The target is very short patch repair endonuclease.

Target sequence: MADVHTPEQRSFNMSRVKSKDTKPELMVRKFLHAHGFRYKLHDNTLPGKPDIVLPKYKTVIFVHGCFYHGHEGCRYFVVPKTRTEWWLNKINGNRLRDAANNARISEANWRIVTVFECELKPKSRQLTLQNLLGLLKPIST

Starting nanobody, numbered sequentially along the chain: QVQLVESGGGLVQAGGSLRLSCAASGFTLSSYDTYWYRQAPGKEREWVAAIVSGYDLGEYADSVKGRFTISRDNAKNTVYLQMNSLKPEDTAVYYCYVNILRQYWGQGTQVTVSA

The predicted pose of the binder on its target:
């Protein structure tokens, strides 16, 4: 039996998706620009169309919203109570596609950095961005 | 400290089976996606399988679909790769991998498949 949600609850979920896909990515891009990194956006030649591509460092960055990308163990990943099985299947399907894309990118010797929205909240932001700088250094020369 | 340790490799005849284990410490494995890769001598590292946290189904490279199965035991903080119908082409060092803001790789376990 399908759960009944009000139109407002359904609209709220879609609104959250739009909001989180925009703001965290801009924060990461501004941080990189401020630190002198050159990058490409949405490179179609790579699986999964990474949000940020840094060819000089052979590195891609995904900036993921916690809901649609199913950030397990995260307080911002809350599965809707209406149509719960449908949402879990959709989110888990997205996560499997993410994993397959990540695997293909790594197979081509690109480094992958994934940053979830919760890691860019004020409490965690400075550490997350500092760790990102450390990851962009060459692993070996 | 974060650590991944592979085990279960060895020598097996073609058509045989092996189960690899990837035991994690220093973090909760079920919160992250886990990957198996392999690297044969003189070849590039190659993706084999992936399992996402909180979901029982895996995704596989075309070369292993139908023969390999990835699974996870959350109580043991361990991911497994069941490898059936092994072929000489599967001979490689197998690594598990997790991305937690940075890349963590295990030391690898050798799998050798004789003709």
């Amino acid at each position: 039996m399908a759960d009944v949600h009000t139109p407002e609850q359904r609209s709220f979920n879609m609104s959250r998706v739009k909001s989180k896909d925009t703001k965290p990515e801009l924060m990461v891009r501004k941080f990189l620009h401020a630190h002198g990194f050159r990058y490409k956006l949405h490179d179609n030649t790579l699986p999964g169309k990474p949000d940020i591509v840094l060819p000089k460092y052979k590195t891609v960055i995904f900036v993921h919203g916690c809901f649609y990308h199913g950030h397990e163990g995260c307080r911002y990943f809350v599965v809707p109570k209406t149509r719960t099985e449908w949402w879990l299947n959709k989110i888990n399907g997205n996560r499997l596609r993410d994993a397959a894309n990540n695997a293909r990118i790594s197979e081509a010797n690109w480094r992958i950095v994934t940053v979830f929205e919760c890691e860019l909240k004020p409490k965690s932001r400075q550490l997350t961005l500092q760790n990102l700088l450390g990851l962009l250094k060459p692993i070996s020369t | 400290q974060v650590q991944l340790v592979e085990s279960g490799g060895g020598l097996v005849q073609a058509g045989g089976s092996l189960r690899l284990s990837c035991a994690a410490s220093g973090f909760t494995l079920s919160s992250y996606d886990t990957y198996w890769y392999r690297q044969a001598p003189g070849k590039e590292r190659e993706w084999v399988a992936a399992i996402v946290s909180g979901y029982d189904l895996g995704e596989y490279a075309d070369s292993v679909k139908g023969r390999f199965t990835i699974s996870r035991d959350n109580a043991k903080n361990t991911v497994y790769l069941q490898m059936n119908s092994l072929k000489p082409e599967d001979t490689a060092v197998y690594y598990c991998y997790v991305n937690i803001l940075r890349q963590y790789w295990g030391q690898g376990t050798q799998v050798t498949v004789s003709a």

Every structure and outcome here is a computed prediction, and none has been tested in an experiment.

## Design 1: L57T

The binder's L57, in CDR2, only grazed target L96. L57T was evaluated for its effect on binding, and the prediction was unfavorable. The variant could not be placed reliably on the target, and so faint a contact does not readily explain the loss. The starting nanobody remained the current lead.

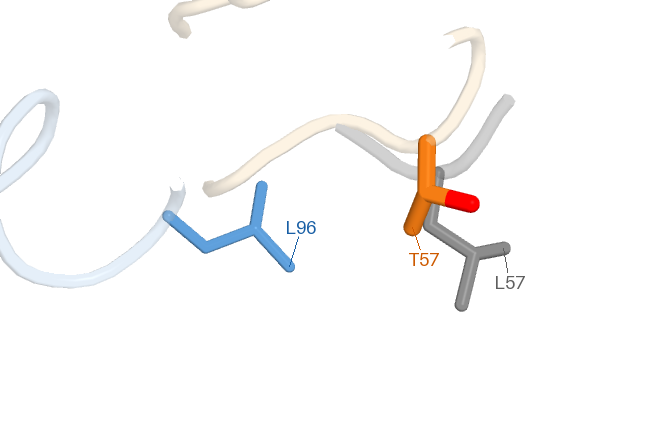
L57T beside target L96, with the old side chain in gray, the new one in orange and target residues in blue. Throughout, dashed lines are the polar contacts of just the one model drawn; the discussion ignores those that don't recur across predictions.

## Design 2: V52Q, G54R and R102M

In CDR2, V52 rested against target R95 and L96, while G54 brushed E72 and R95. In CDR3, R102 leaned on target L135. The predicted effect of V52Q, G54R and R102M, judged against the current lead, was a reduction in binding. No dependable binding mode emerged. Longer polar side chains may have crowded CDR2, but no single mutation can be blamed.

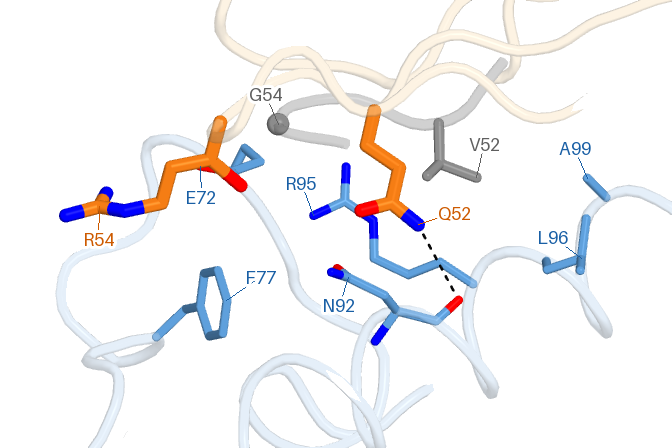
G54R and V52Q, with target residues including E72, R95 and L96.

## Design 3: D33Y, Y35I and V52E

In CDR1, D33 lightly touched target R95 and A99, and Y35 lay across A99, N102 and A103, hydrogen bonding to N102. Binder V52 met target R95 and L96. With D33Y, Y35I and V52E made, recognition of the target was expected to deteriorate. The new contacts were uncertain, though removing a ring from the helix surface and putting a charge beside target L96 are both plausible costs.

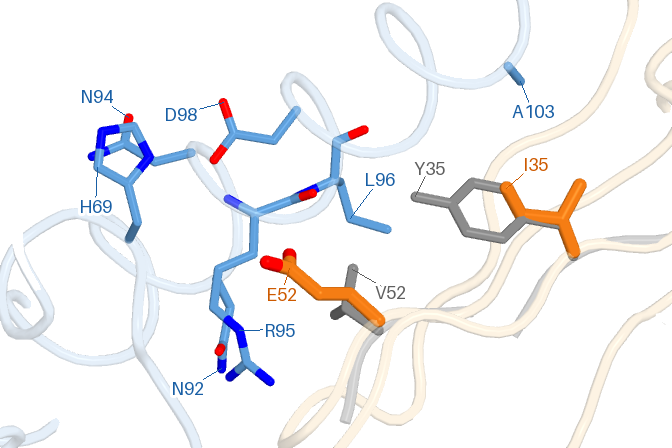
V52E and Y35I laid onto the earlier design's pose, with target residues including R95, L96 and A103.

## Design 4: Y35W and L101I

Y35W enlarged the ring over target A99, N102 and A103, and L101I reshaped a CDR3 contact with target L135. Predicted binding went down against the current lead, and the complex had no trustworthy geometry. Tryptophan may be too bulky here, although it was never tried alone.

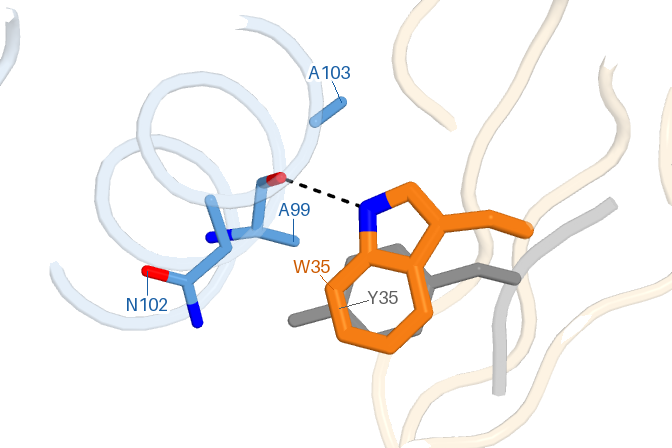
Y35W with target A99, N102 and A103.

## Design 5: S31N and R102V

S31N changed a CDR1 residue that skimmed target E72, and R102V shortened the side chain lying against target L135. The pair was flagged in the prediction as probably looser than the current lead. With no reliable placement to inspect, one guess is that valine lacked arginine's reach.

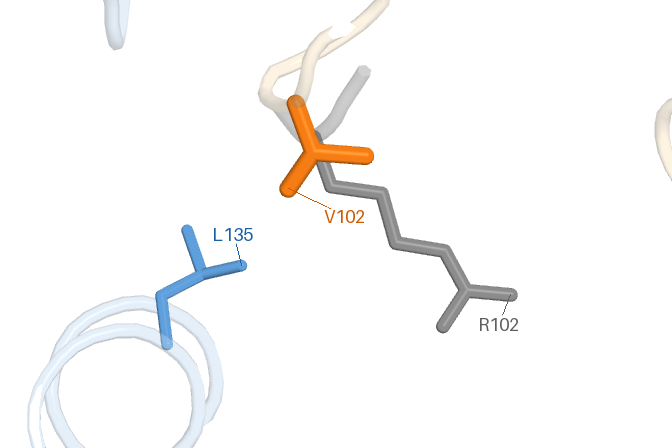
R102V with target L135.

## Design 6: D33E and G54S

Both binder residues made only marginal contacts, D33 with target R95 and A99, and G54 with target E72 and R95. The binder with D33E and G54S was a weaker predicted hit than the current lead. Its position on the target was unresolved, and the old contacts offer little explanation.

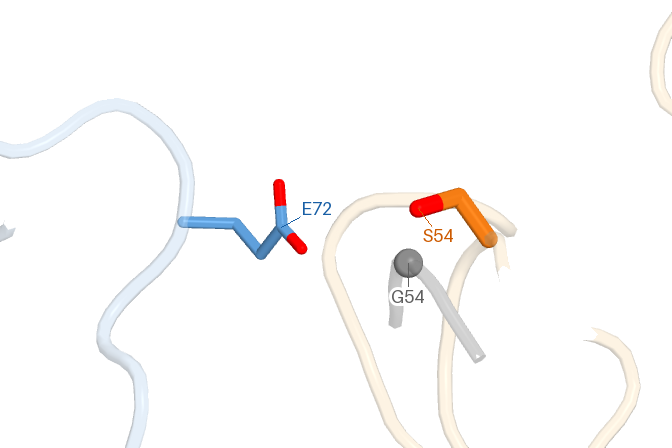
G54S with target E72.

## Design 7: S53T

S53, in CDR2, hydrogen bonded to target R95 through both its backbone and its side chain. When S53T was assessed for binding, the computed call was unfavorable, with no convincing arrangement of the complex. Threonine keeps the hydroxyl, so its extra methyl group may have crowded the site or altered the loop's shape.

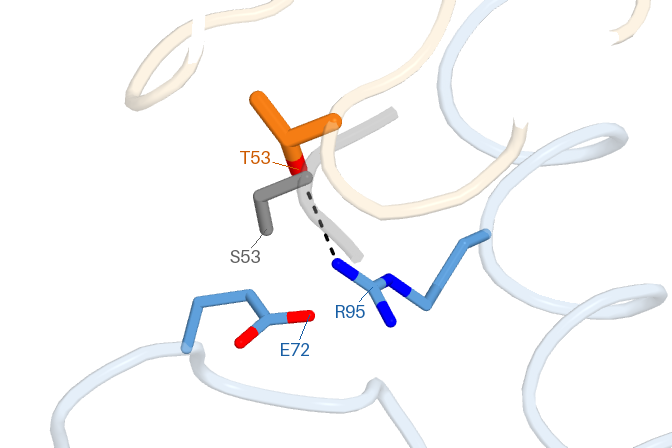
S53T with target E72 and R95.

## Design 8: S30N and S53A

S30N altered a CDR1 residue at the edge of target E72, and S53A removed the hydroxyl that bonded to target R95. Judged against the current lead, the predicted effect on binding was a large improvement, and both mutations were carried forward.

Neither new residue held a steady target contact. Instead, binder Y55 left target N92, settled against R95 and hydrogen bonded to both E72 and R95. A smaller residue at 53 may have let CDR2 rearrange, which would also fit threonine's poor showing, but a contribution from S30N cannot be excluded.

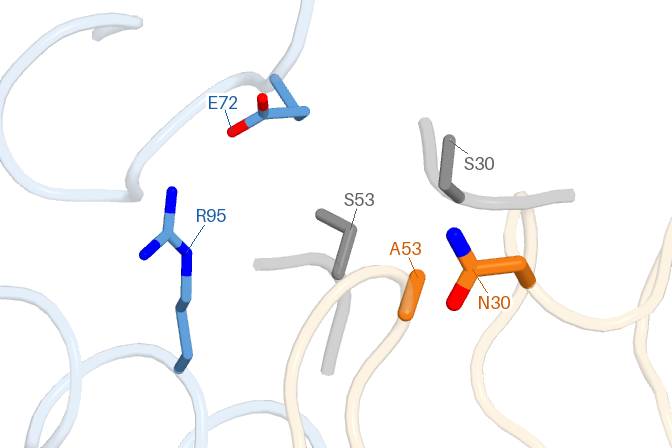
S53A and S30N with target E72 and R95.

## Design 9: Y55F and N99R

Y55F took the hydroxyl from the CDR2 tyrosine that now engaged target E72 and R95. N99R replaced a CDR3 asparagine that hydrogen bonded to the backbone of target I112. With both made, recognition was predicted to deteriorate sharply, and neither was kept.

No new contacts could be assigned with confidence. A short amide suits bonding to a strand's backbone, and arginine may have been too long, though this design did not separate the two mutations.

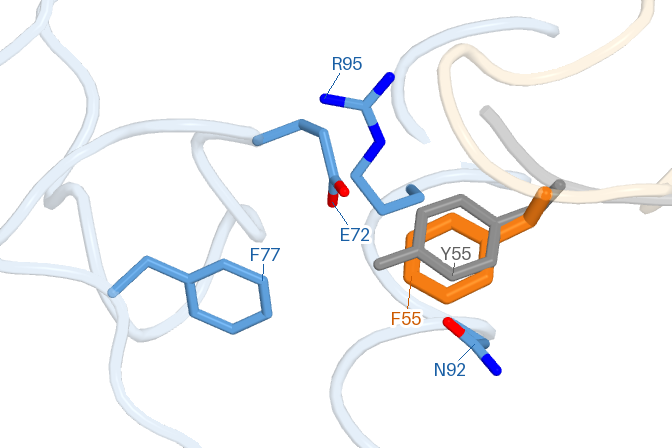
Y55F with target E72, F77, N92 and R95.

## Design 10: L29F

L29, in CDR1, had no lasting contact with the target. L29F on the binder sent predicted binding up, and this design became the current lead. Phenylalanine made no steady contact either, so the contacts do not explain the gain. An indirect effect on loop shape is possible.

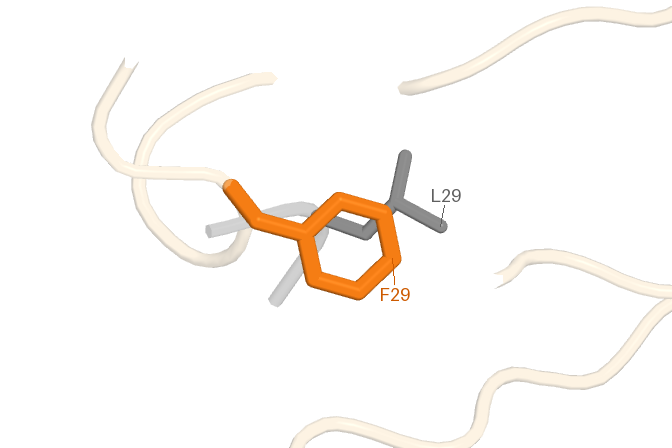
L29F, with no target residue close enough to be drawn.

## Design 11: Y55L

In the current lead, Y55 lay against target E72 and R95 and hydrogen bonded to both. Y55L was flagged as probably indistinguishable in predicted binding, and it was not adopted.

Leucine lost those bonds but stayed against R95, while the backbone of binder A53 gained a hydrogen bond to that arginine. This suggests that the tyrosine's polar contacts were replaceable, and it casts more suspicion on N99R in design 9.

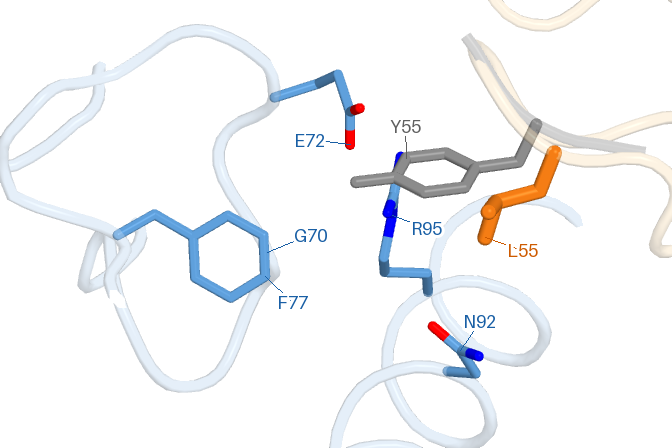
Y55L with target residues including E72, N92 and R95.

## Design 12: Y35L, E59Q and L101F

Binder Y35 now sat on target A103, E59 in CDR2 grazed target L96 and A100, and L101 met target L135. With Y35L, E59Q and L101F, the binder was a far weaker predicted hit than the current lead. It found no well-defined position. Leucine may have been a poor substitute for the flat ring at 35, but the other mutations could also have mattered.

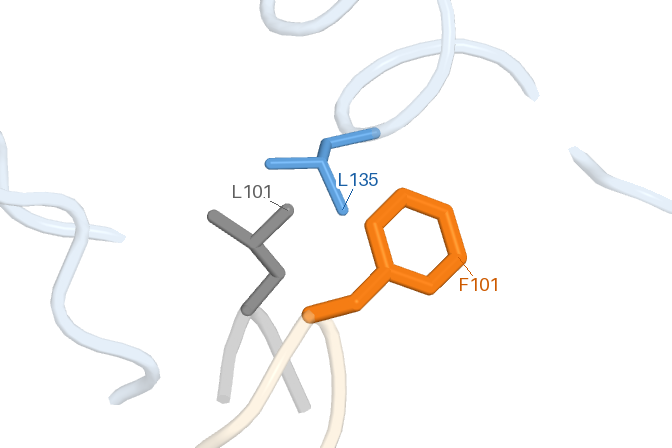
L101F laid onto the earlier design's pose, with target L135.

## Design 13: Y35H and N99Y

Y35H put a smaller, more polar ring at the contact with target A103, and N99Y replaced the amide bonded to the backbone of target I112. The pair was evaluated for binding, and the prediction was strongly unfavorable. The modelled complex was too uncertain to read, but two separate points of attachment may have been disturbed at once.

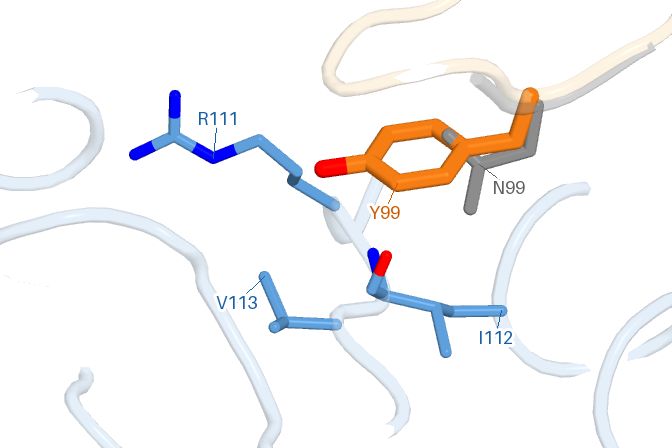
N99Y laid onto the earlier design's pose, with target R111, I112 and V113.

## Design 14: Y35N and L101Q

Y35N and L101Q put amides in place of the side chains touching target A103 and L135, respectively. The computed effect on binding, relative to the current lead, was a large reduction. No credible placement emerged. Polar amides are generally poor partners for such nonpolar surfaces, though the share of each mutation is unknown.

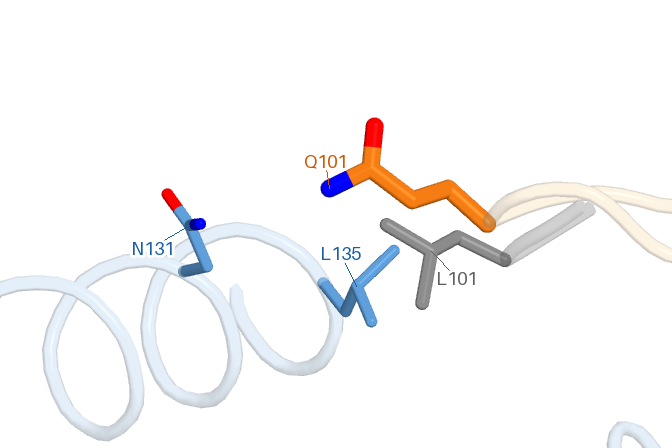
L101Q laid onto the earlier design's pose, with target N131 and L135.

## Design 15: F29L, Y55I and L101G

F29L restored the original residue at a position with no steady target contact. Y55I replaced the tyrosine bonded to target E72 and R95, and L101G removed the side chain resting on target L135. With all three made, recognition was expected to improve, and the design became the current lead.

I55 now lay against target N92, while G101 scarcely reached L135. Binder Y35 gained a hydrogen bond to the backbone of target A99, and the backbone of binder A53 gained one to target R95. Binder Q103 lost its bond to the backbone of target W110. The nanobody may have settled better along the helix, but no single mutation can take the credit.

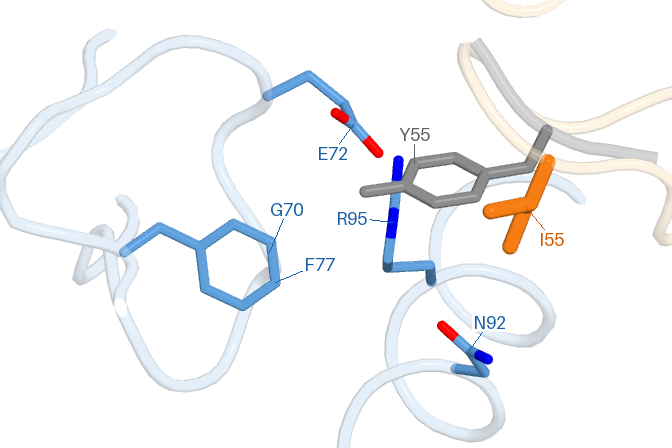
Y55I with target residues including E72, N92 and R95.

## Design 16: Y97W

Y97, in CDR3, pressed against target S106 and hydrogen bonded to it. Y97W left predicted binding flat against the current lead, so tyrosine stayed. Tryptophan kept the packing and lost the bond. Meanwhile, binder Y35 picked up contact with target N102, and framework R45 bonded to the backbone of target S106, perhaps offsetting the loss.

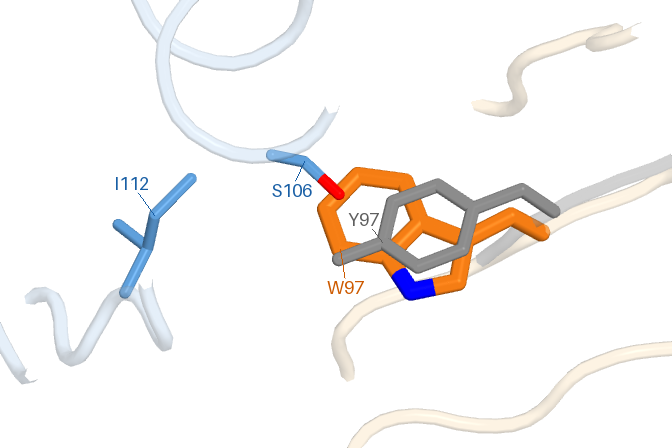
Y97W with target S106 and I112.

## Design 17: Y35F

Binder Y35 hydrogen bonded to the backbone of target A99 and rested on A103. Y35F, which removes only the hydroxyl, was flagged as probably no different from the current lead in predicted binding, and it was not kept.

Phenylalanine lay against both alanines without the bond. The ring therefore seems to matter more than the hydroxyl. That fits the losses with isoleucine, tryptophan, leucine, histidine and asparagine here, although each came with other mutations.

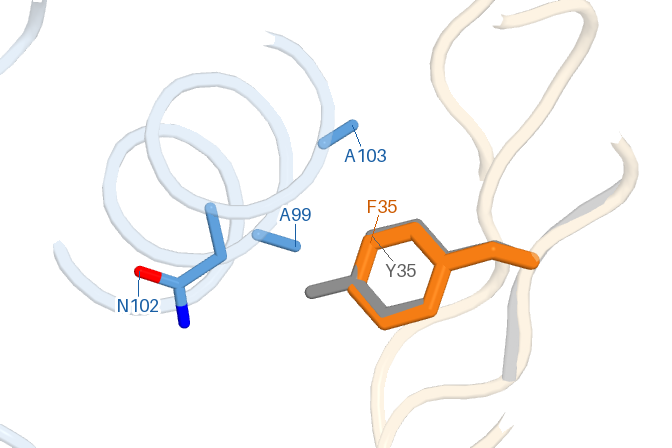
Y35F with target A99, N102 and A103.

## Design 18: D33S

D33, in CDR1, made only a glancing contact with target A99. The binder with D33S was predicted to be a comparable hit to the current lead, which stayed in place. Serine touched A99 just as lightly, suggesting that the negative charge contributed little.

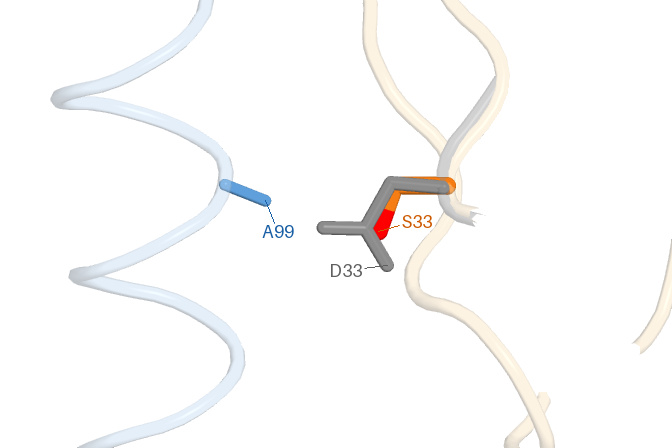
D33S with target A99.

## The overall best design

Design 15 was the best overall, differing from the start by S30N, S53A, Y55I and L101G. It fared far better than the starting nanobody in the predictions, and its interface was modelled with moderate confidence.

Final sequence: QVQLVESGGGLVQAGGSLRLSCAASGFTLNSYDTYWYRQAPGKEREWVAAIVAGIDLGEYADSVKGRFTISRDNAKNTVYLQMNSLKPEDTAVYYCYVNIGRQYWGQGTQVTVSA

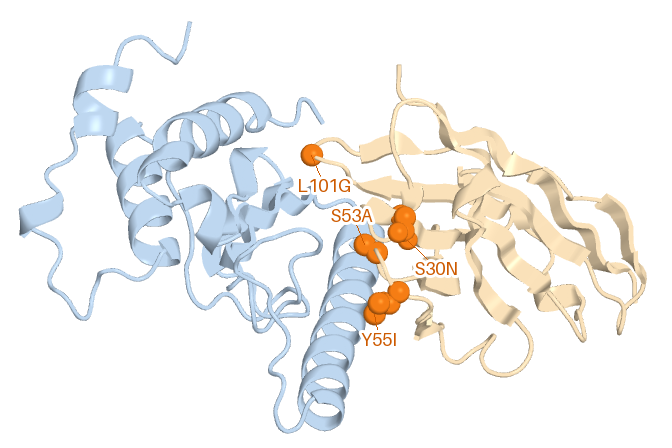
The whole final complex, with the target in pale blue, the binder in pale orange and the side chains that differ from the start as orange spheres.

## What this target wants from a binder

The predictions favored a binder that covers the target's helical stretch from N92 to E107. Aromatic residues carried much of that interface: binder Y35, Y37 and W47 gathered around target A103, and Y97 met target S106. Tyrosine or phenylalanine suited position 35, and tyrosine or tryptophan suited 97. Framework Y37 and W47 were never varied.

In CDR2, the favored design used mostly nonpolar side chains, with V52 against target R95 and L96, and I55 and L57 against target N92. Binder E59 added contact with target L96. A small alanine at 53 could still bond to target R95 through its backbone, and position 55 did not need a ring. In CDR3, N99 held the backbone of target I112, while the side chain at 101 appeared dispensable.

The predictions argued most directly against threonine at 53 or 57, since each lost ground on its own. With less certainty, because the mutations came in groups, they also disfavored long polar residues at 52, bulky residues at 99, replacements for G54 or R102, and every tested substitute for Y35 except phenylalanine.